User: A phenylalanine in a loop, flanked by aliphatic and acidic side chains, marks the site on this target, a flagellar protein from Azospirillum.

The target sequence is: MPLKFVLRPNEKVIINGAVIGAGDRPGSFFLYNTANFLRGREVLKEEQIDCIEKKLYFVIQLVYIFPEDTELNLQRFSSILEETRAARPDAVKALGEIEQLVIARNYYRALKICRKMFKGGVEVPDDAVSAESES

The starting design, an 82-residue minibinder, is: EVSVYSFKKGDQTLELRIIREDGEIYVFLFIENEETGKLTLLFFDVGDDLKKILSEILSLVSDFITEEQREFLEKVIKELNQ

Structure prediction before any mutation:
Amino acid sequence: MPLKFVLRPNEKVIINGAVIGAGDRPGSFFLYNTANFLRGREVLKEEQIDCIEKKLYFVIQLVYIFPEDTELNLQRFSSILEETRAARPDAVKALGEIEQLVIARNYYRALKICRKMFKGGVEVPDDAVSAESES
Amino acid sequence: EVSVYSFKKGDQTLELRIIREDGEIYVFLFIENEETGKLTLLFFDVGDDLKKILSEILSLVSDFITEEQREFLEKVIKELNQ
Repeated sequence: MPLKFVLRPNEKVIINGAVIGAGDRPGSFFLYNTANFLRGREVLKEEQIDCIEKKLYFVIQLVYIFPEDTELNLQRFSSILEETRAARPDAVKALGEIEQLVIARNYYRALKICRKMFKGGVEVPDDAVSAESES
Repeated sequence: EVSVYSFKKGDQTLELRIIREDGEIYVFLFIENEETGKLTLLFFDVGDDLKKILSEILSLVSDFITEEQREFLEKVIKELNQ
């Protein structure tokens, strides 16, 4: 079943390195095959990075929105993950979960767990906003 | 509005892509993996101030690009910041 999503006026999504917008009117779209997409409000901006957890989110974001050749960015992820483990020994369970999700190429869920480790910068709406229709 | 700045020497490619729309600026930086010929996204950001977005790009990516690619990127950033 295709995934339906709705863009509000002037809302943007990033899909596989492309920026798609609805313009000044809302738009309904169908994804007929699997794609990694990130809504604009889920994007962490570089200027918002003020902690290691946000650095971790930022690198996962790169592999999620353009997963064609991920080896270099996964090396960057591993380095930042080890730094985060050192800085947050209290978060071993969440970091382990993020690591396993990245290994499984489930980057979006890794982003969602990572988002819970920091405050500000990114809105994390429930998945229903991104996929208002189910089939 | 899409602006593209490309460095290409042999089979080495670095591409800076800037998209301006509705007061938002999207910046992508791609490099080609010499072994696979596939592109890697080294940097992605969104903002409303291009100078601010570009201010950190070199420090974040310099370990992953050649000296010639760095020099190209510095030149492009300097021109964009005028």

How do they meet?

Expert: Every structure and binding outcome here is computed, and none is measured. That phenylalanine, target F66, adjoins a nonpolar surface formed by I14, V19, V43, L62 and I65. The binder lays its third and fourth strands across this surface, while its first helix faces target E46 and E47. Each trial makes a substitution in the incumbent, the best binder so far, and is compared with it.

User: Binder F44, on the fourth strand, rests against target I14, V43 and I65. Rate F44L as a modification to binding.

Expert: Very harmful, most likely. The prediction no longer settles on a reliable complex. Leucine is still hydrophobic, but probably cannot span those residues as the ring does.

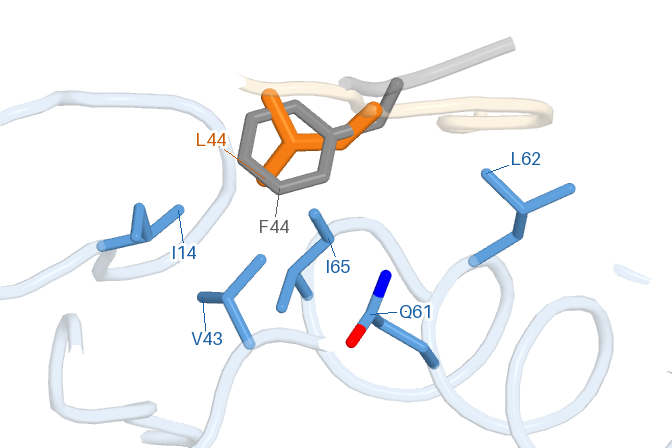
F44L is overlaid on the earlier pose, with the old side chain gray, the new one orange, and target residues including I14, V43 and I65 blue. In every panel, a dashed line is a polar contact in that particular model; the text follows the consensus of the predictions, so the two can differ.

User: F44Y keeps a ring at that same position. Does it give the target a stronger partner than the incumbent?

Expert: No, a far weaker one is predicted, again without a dependable placement. Tyrosine adds only a hydroxyl, which suggests that this nonpolar spot has no room or no hydrogen-bond partner for it.

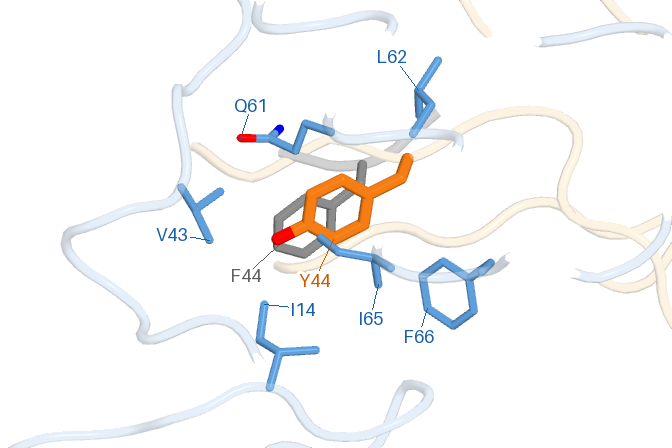
F44Y is shown among target I14, V43, I65 and F66.

User: Binder L42, also on the fourth strand, hydrogen-bonds through its backbone to target R76. Does L42M weaken or strengthen the grip?

Expert: It strengthens the predicted grip, and this variant becomes the incumbent. Methionine keeps the backbone bond and also lies against target L72 and R76, perhaps because its longer, flexible chain reaches further. Elsewhere, binder I31 meets target L72, and binder N33 and T36 meet target D69, while binder L39 leaves target F66 and binder F64 leaves target L72.

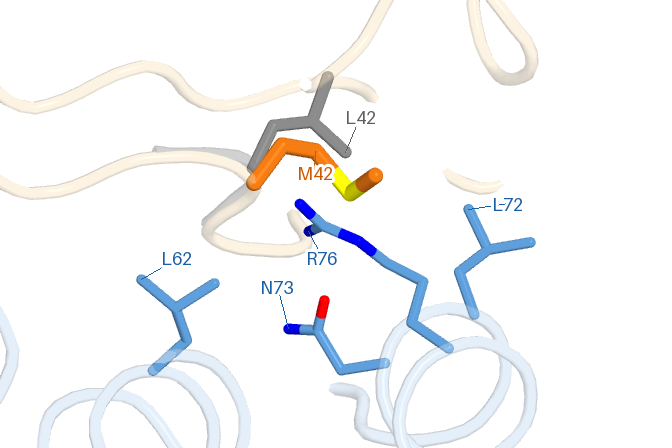
L42M is shown beside target L72, N73 and R76.

User: Binder I31, on the third strand, now touches target L72. Rate I31F: helps, hurts, or neutral?

Expert: It hurts, by prediction. The ring finds no lasting contact with the target. Binder T36 and K38 stop packing against target D69, and binder F43 loses target F58, although binder L39 regains target F66. The extra bulk may force the neighbouring strands to sit differently.

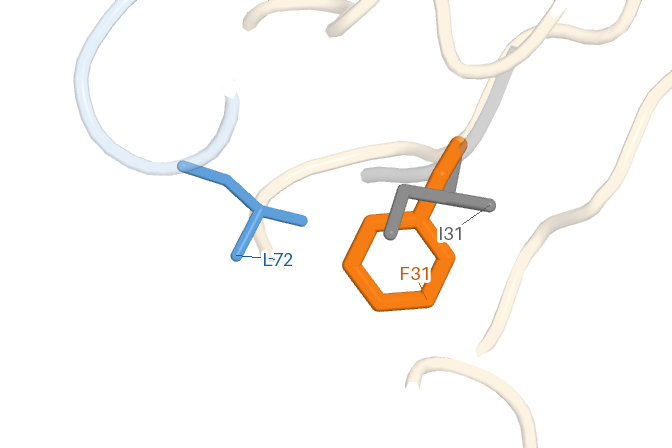
I31F is shown with target L72.

User: Next door, binder F30 lies against target F66. Does the F30Y variant hold on more tightly?

Expert: Seemingly not; its modelled grip loosens sharply, and no convincing complex emerges. A likely cause is the cost of drawing a hydroxyl out of water into a contact between nonpolar rings.

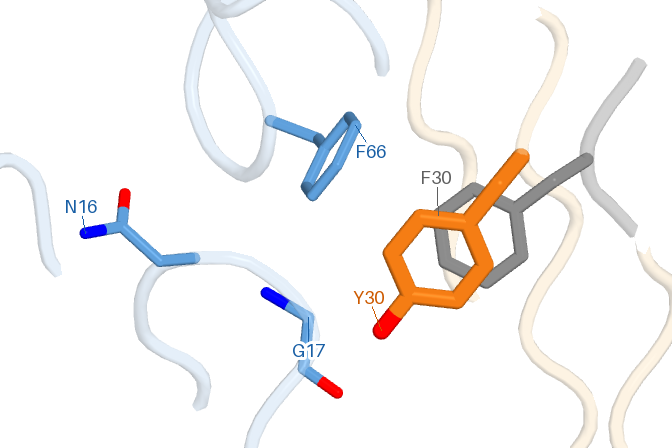
F30Y is overlaid on the earlier pose near target N16, G17 and F66.

User: Binder L41, on the fourth strand, nestles among target L62, I65 and F66, and its backbone bonds to target N73. What happens to binding with L41A?

Expert: Predicted binding decreases steeply, leaving the binder's position uncertain. Alanine could still make the backbone bond, so the loss probably comes from removing the carbons that fill this hydrophobic patch.

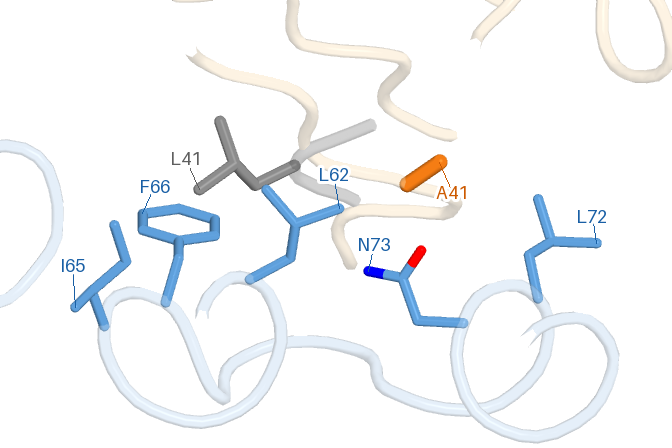
L41A is overlaid on the earlier pose among target L62, I65, F66 and N73.

User: Binder K52, in the first helix, touches target E47 and forms a salt bridge with it. How does K52E rate as a modification?

Expert: Harmful, most likely. In the model, glutamate keeps no stable contact with the target. Reversing the charge removes the salt bridge and presumably adds repulsion from this acidic stretch.

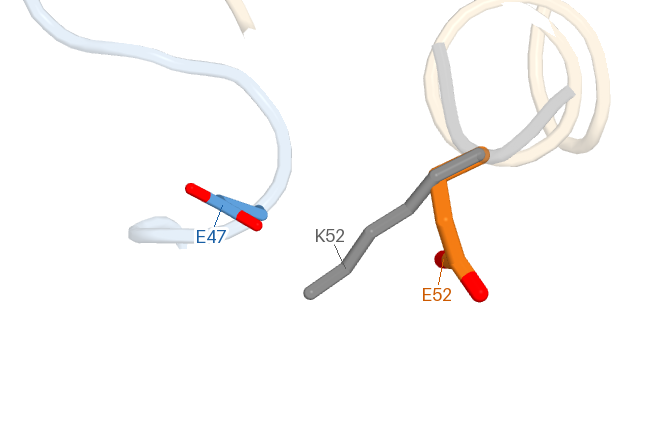
K52E is shown with target E47.

User: Binder L60, in the same helix, only grazes target E46, F58 and R76. Does L60S make a stronger partner?

Expert: No, a weaker one is expected. Serine hydrogen-bonds to target R76 through both side chain and backbone, but binder I31, T36 and F43 lose their packing against target L72, D69 and F58 respectively. The new bonds apparently do not repay the lost bulk and packing.

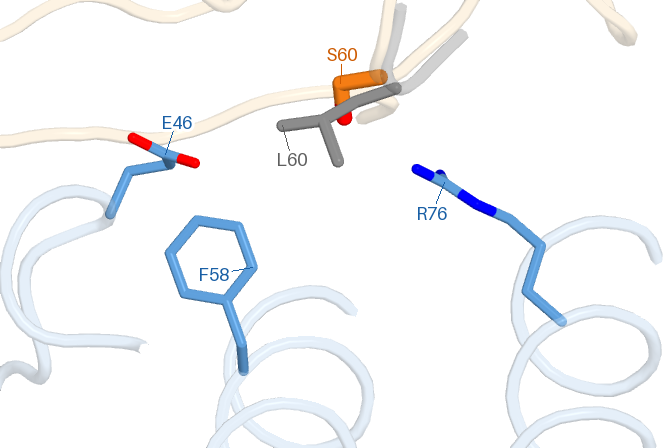
L60S is shown with target E46, F58 and R76.

User: Back to binder F30 and its contact with target F66. Does F30L weaken or strengthen the grip?

Expert: It weakens the computed grip greatly, and no trustworthy arrangement remains. Since tyrosine also fares badly, the position seems to need a flat ring without a polar tip.

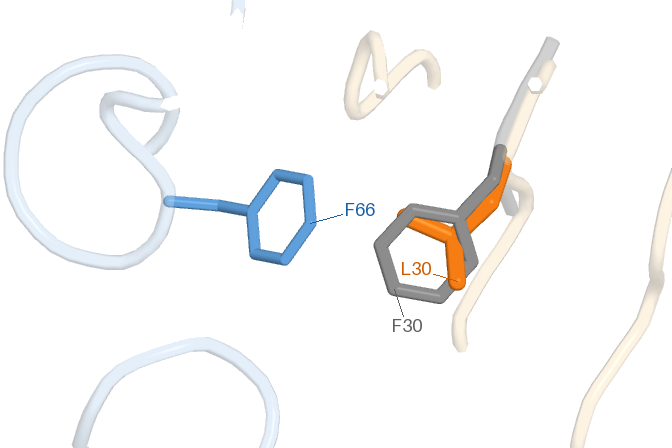
F30L is overlaid on the earlier pose beside target F66.

User: Binder L60 still just brushes target E46, F58 and R76. Does L60Y help, hurt, or make no difference?

Expert: It helps predicted binding, so the incumbent now carries L42M+L60Y. Tyrosine presses against target E46 and F58, hydrogen-bonds to E46, and makes a backbone bond to target R76. Its ring plausibly fills space that leucine leaves open, while its hydroxyl suits the acidic neighbour. Further off, binder Y26 gains target I14, binder E24 loses its salt bridge to target K12, and binder K52 keeps its bridge to target E47 but no longer packs there.

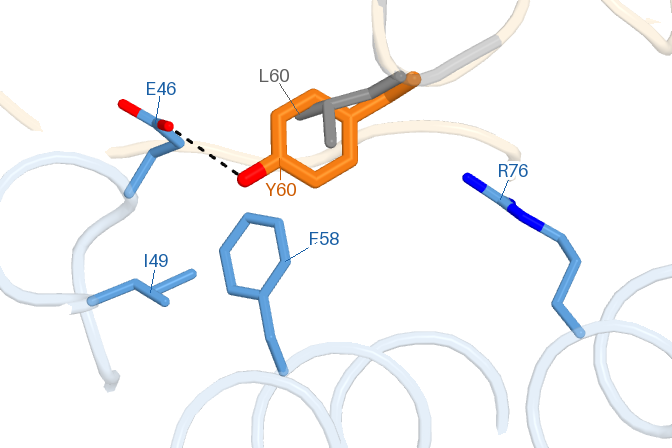
L60Y is shown with target E46, I49, F58 and R76.

User: In this incumbent, binder F44 still covers target I14, V43 and I65. Does the F44V variant hold on more tightly?

Expert: Seemingly not; its predicted grip is far looser. Valine keeps target I65 but trades I14 and V43 for Q61 and L62, and binder Y60 loses its hold on target E46. Together with leucine and tyrosine, this suggests a pocket closely matched to phenylalanine.

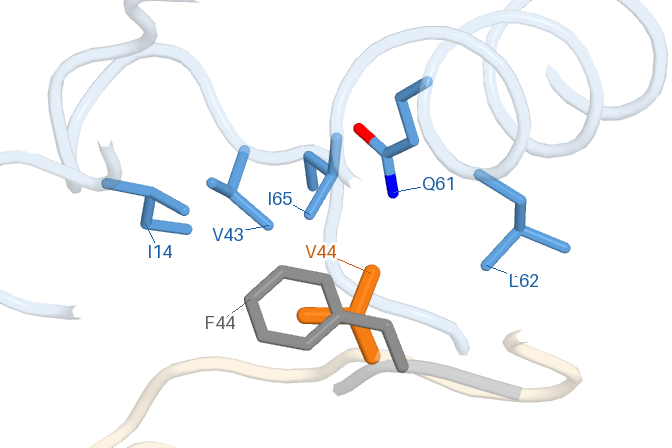
F44V is shown among target I14, V43, Q61, L62 and I65.

User: Binder Y60 touches target E46 and F58 and bonds to E46 and R76. Suppose Y60R goes in. What happens to binding?

Expert: Modelled binding decreases greatly. Arginine forms a salt bridge with target E46 and keeps the backbone bond to R76, but lacks the contact with F58. Charge pairing seems a poor replacement for the ring, and the nearby positive charge of target R76 may add a penalty.

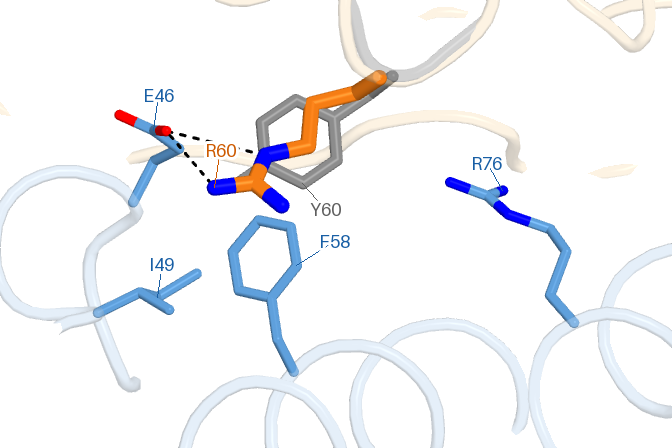
Y60R is shown with target E46, I49, F58 and R76.

User: Binder T36, in a loop, sits against target D69 and hydrogen-bonds to it. Rate T36G as a modification.

Expert: Very harmful, most likely, with no reliable complex predicted. Glycine removes the side chain that meets the aspartate and may also make the loop floppier. This trial cannot separate those effects.

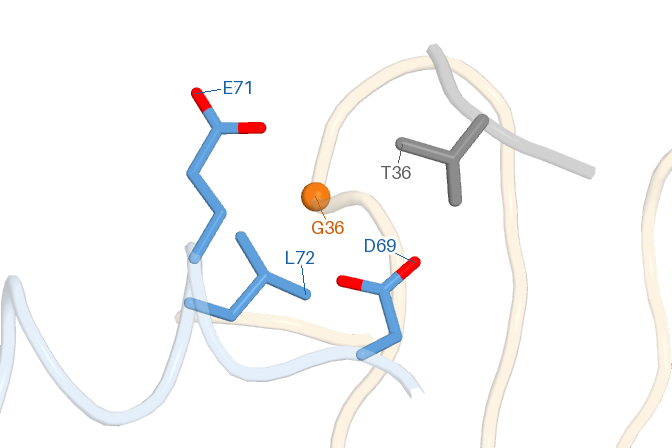
T36G is overlaid on the earlier pose near target D69, E71 and L72.

User: Binder F28, on the third strand, covers target I14, G17 and V19. Does F28L give the target a stronger partner than the incumbent?

Expert: No, a much weaker one by prediction, with no settled way of docking. A broad ring can lie close over a glycine and its nonpolar neighbours, and branched leucine probably cannot match that fit.

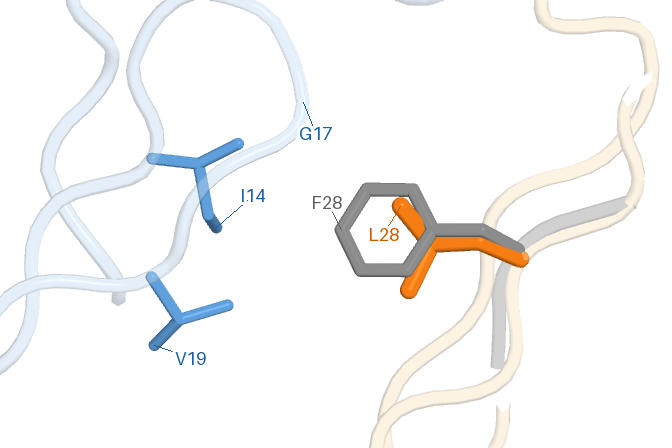
F28L is overlaid on the earlier pose beside target I14, G17 and V19.

User: Binder R17, on the second strand, makes only glancing contact with target G17. Does R17Q weaken or strengthen the grip?

Expert: It weakens the predicted grip severely. The binder shifts, the glutamine hydrogen-bonds to target N106, binder Y26 and F28 both lose target I14, and F28 also leaves target G17. The arginine's faint contact does not explain so large an effect.

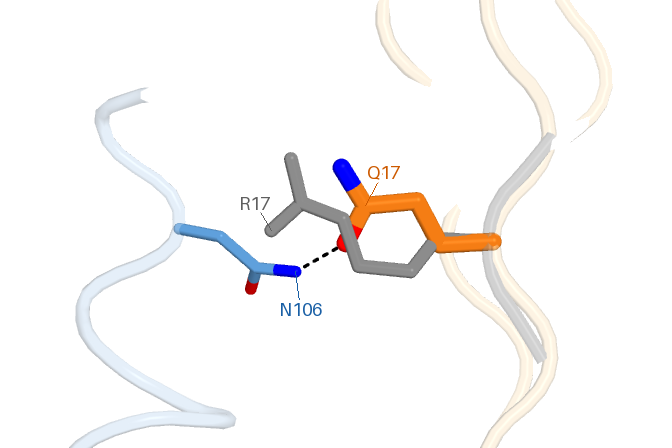
R17Q is shown with target N106, with the old binder overlaid on the new pose.

User: Binder V46, on the fourth strand, only skims target V43 and K45. Rate V46K: helps, hurts, or neutral?

Expert: It hurts badly in the prediction, which yields no credible complex. Lysine may be repelled by target K45, or be too long for the space.

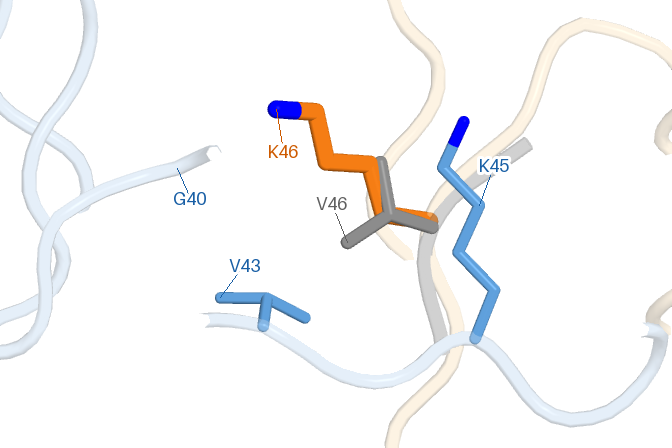
V46K is overlaid on the earlier pose near target G40, V43 and K45.

User: Which design comes out best overall?

Expert: The one carrying L42M+L60Y. It is predicted to bind far better than the start, and its interface is modelled with confidence.

Its sequence is: EVSVYSFKKGDQTLELRIIREDGEIYVFLFIENEETGKLTLMFFDVGDDLKKILSEILSYVSDFITEEQREFLEKVIKELNQ

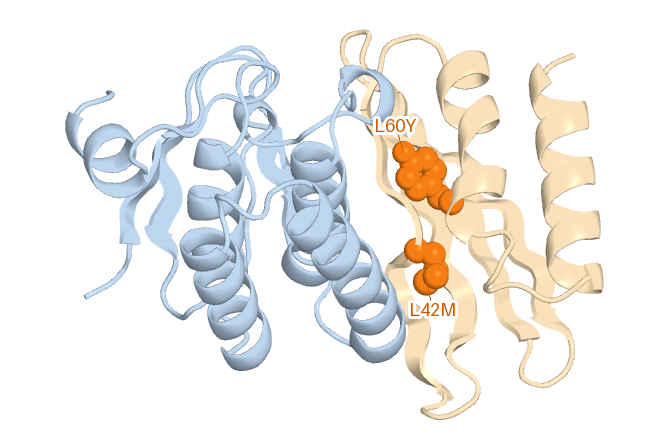
The whole final complex shows the target in pale blue, the binder in pale orange, and the L42M+L60Y side chains as orange spheres.

User: What does this target want from a binder?

Expert: The predictions favor a closely fitted nonpolar face on the binder's strands: F28 over target I14, G17 and V19, F30 against target F66, L41 among target L62, I65 and F66, and F44 across target I14, V43 and I65. Smaller side chains fare badly at all of these, as does an added hydroxyl at binder 30 or 44.

Around that core, they favor methionine at binder 42 to reach target L72 and R76, and tyrosine at binder 60 to combine packing on target F58 with a hydrogen bond to E46. The target's acidic residues suit polar or positive partners, with binder T36 at D69 and binder K52 at E47.

They argue against phenylalanine at binder 31, glycine at 36, glutamine in place of R17, and charges at binder 46 or 52 that match the facing target residue. They also disfavor serine or arginine at binder 60, where a new hydrogen bond or salt bridge comes at the expense of packing.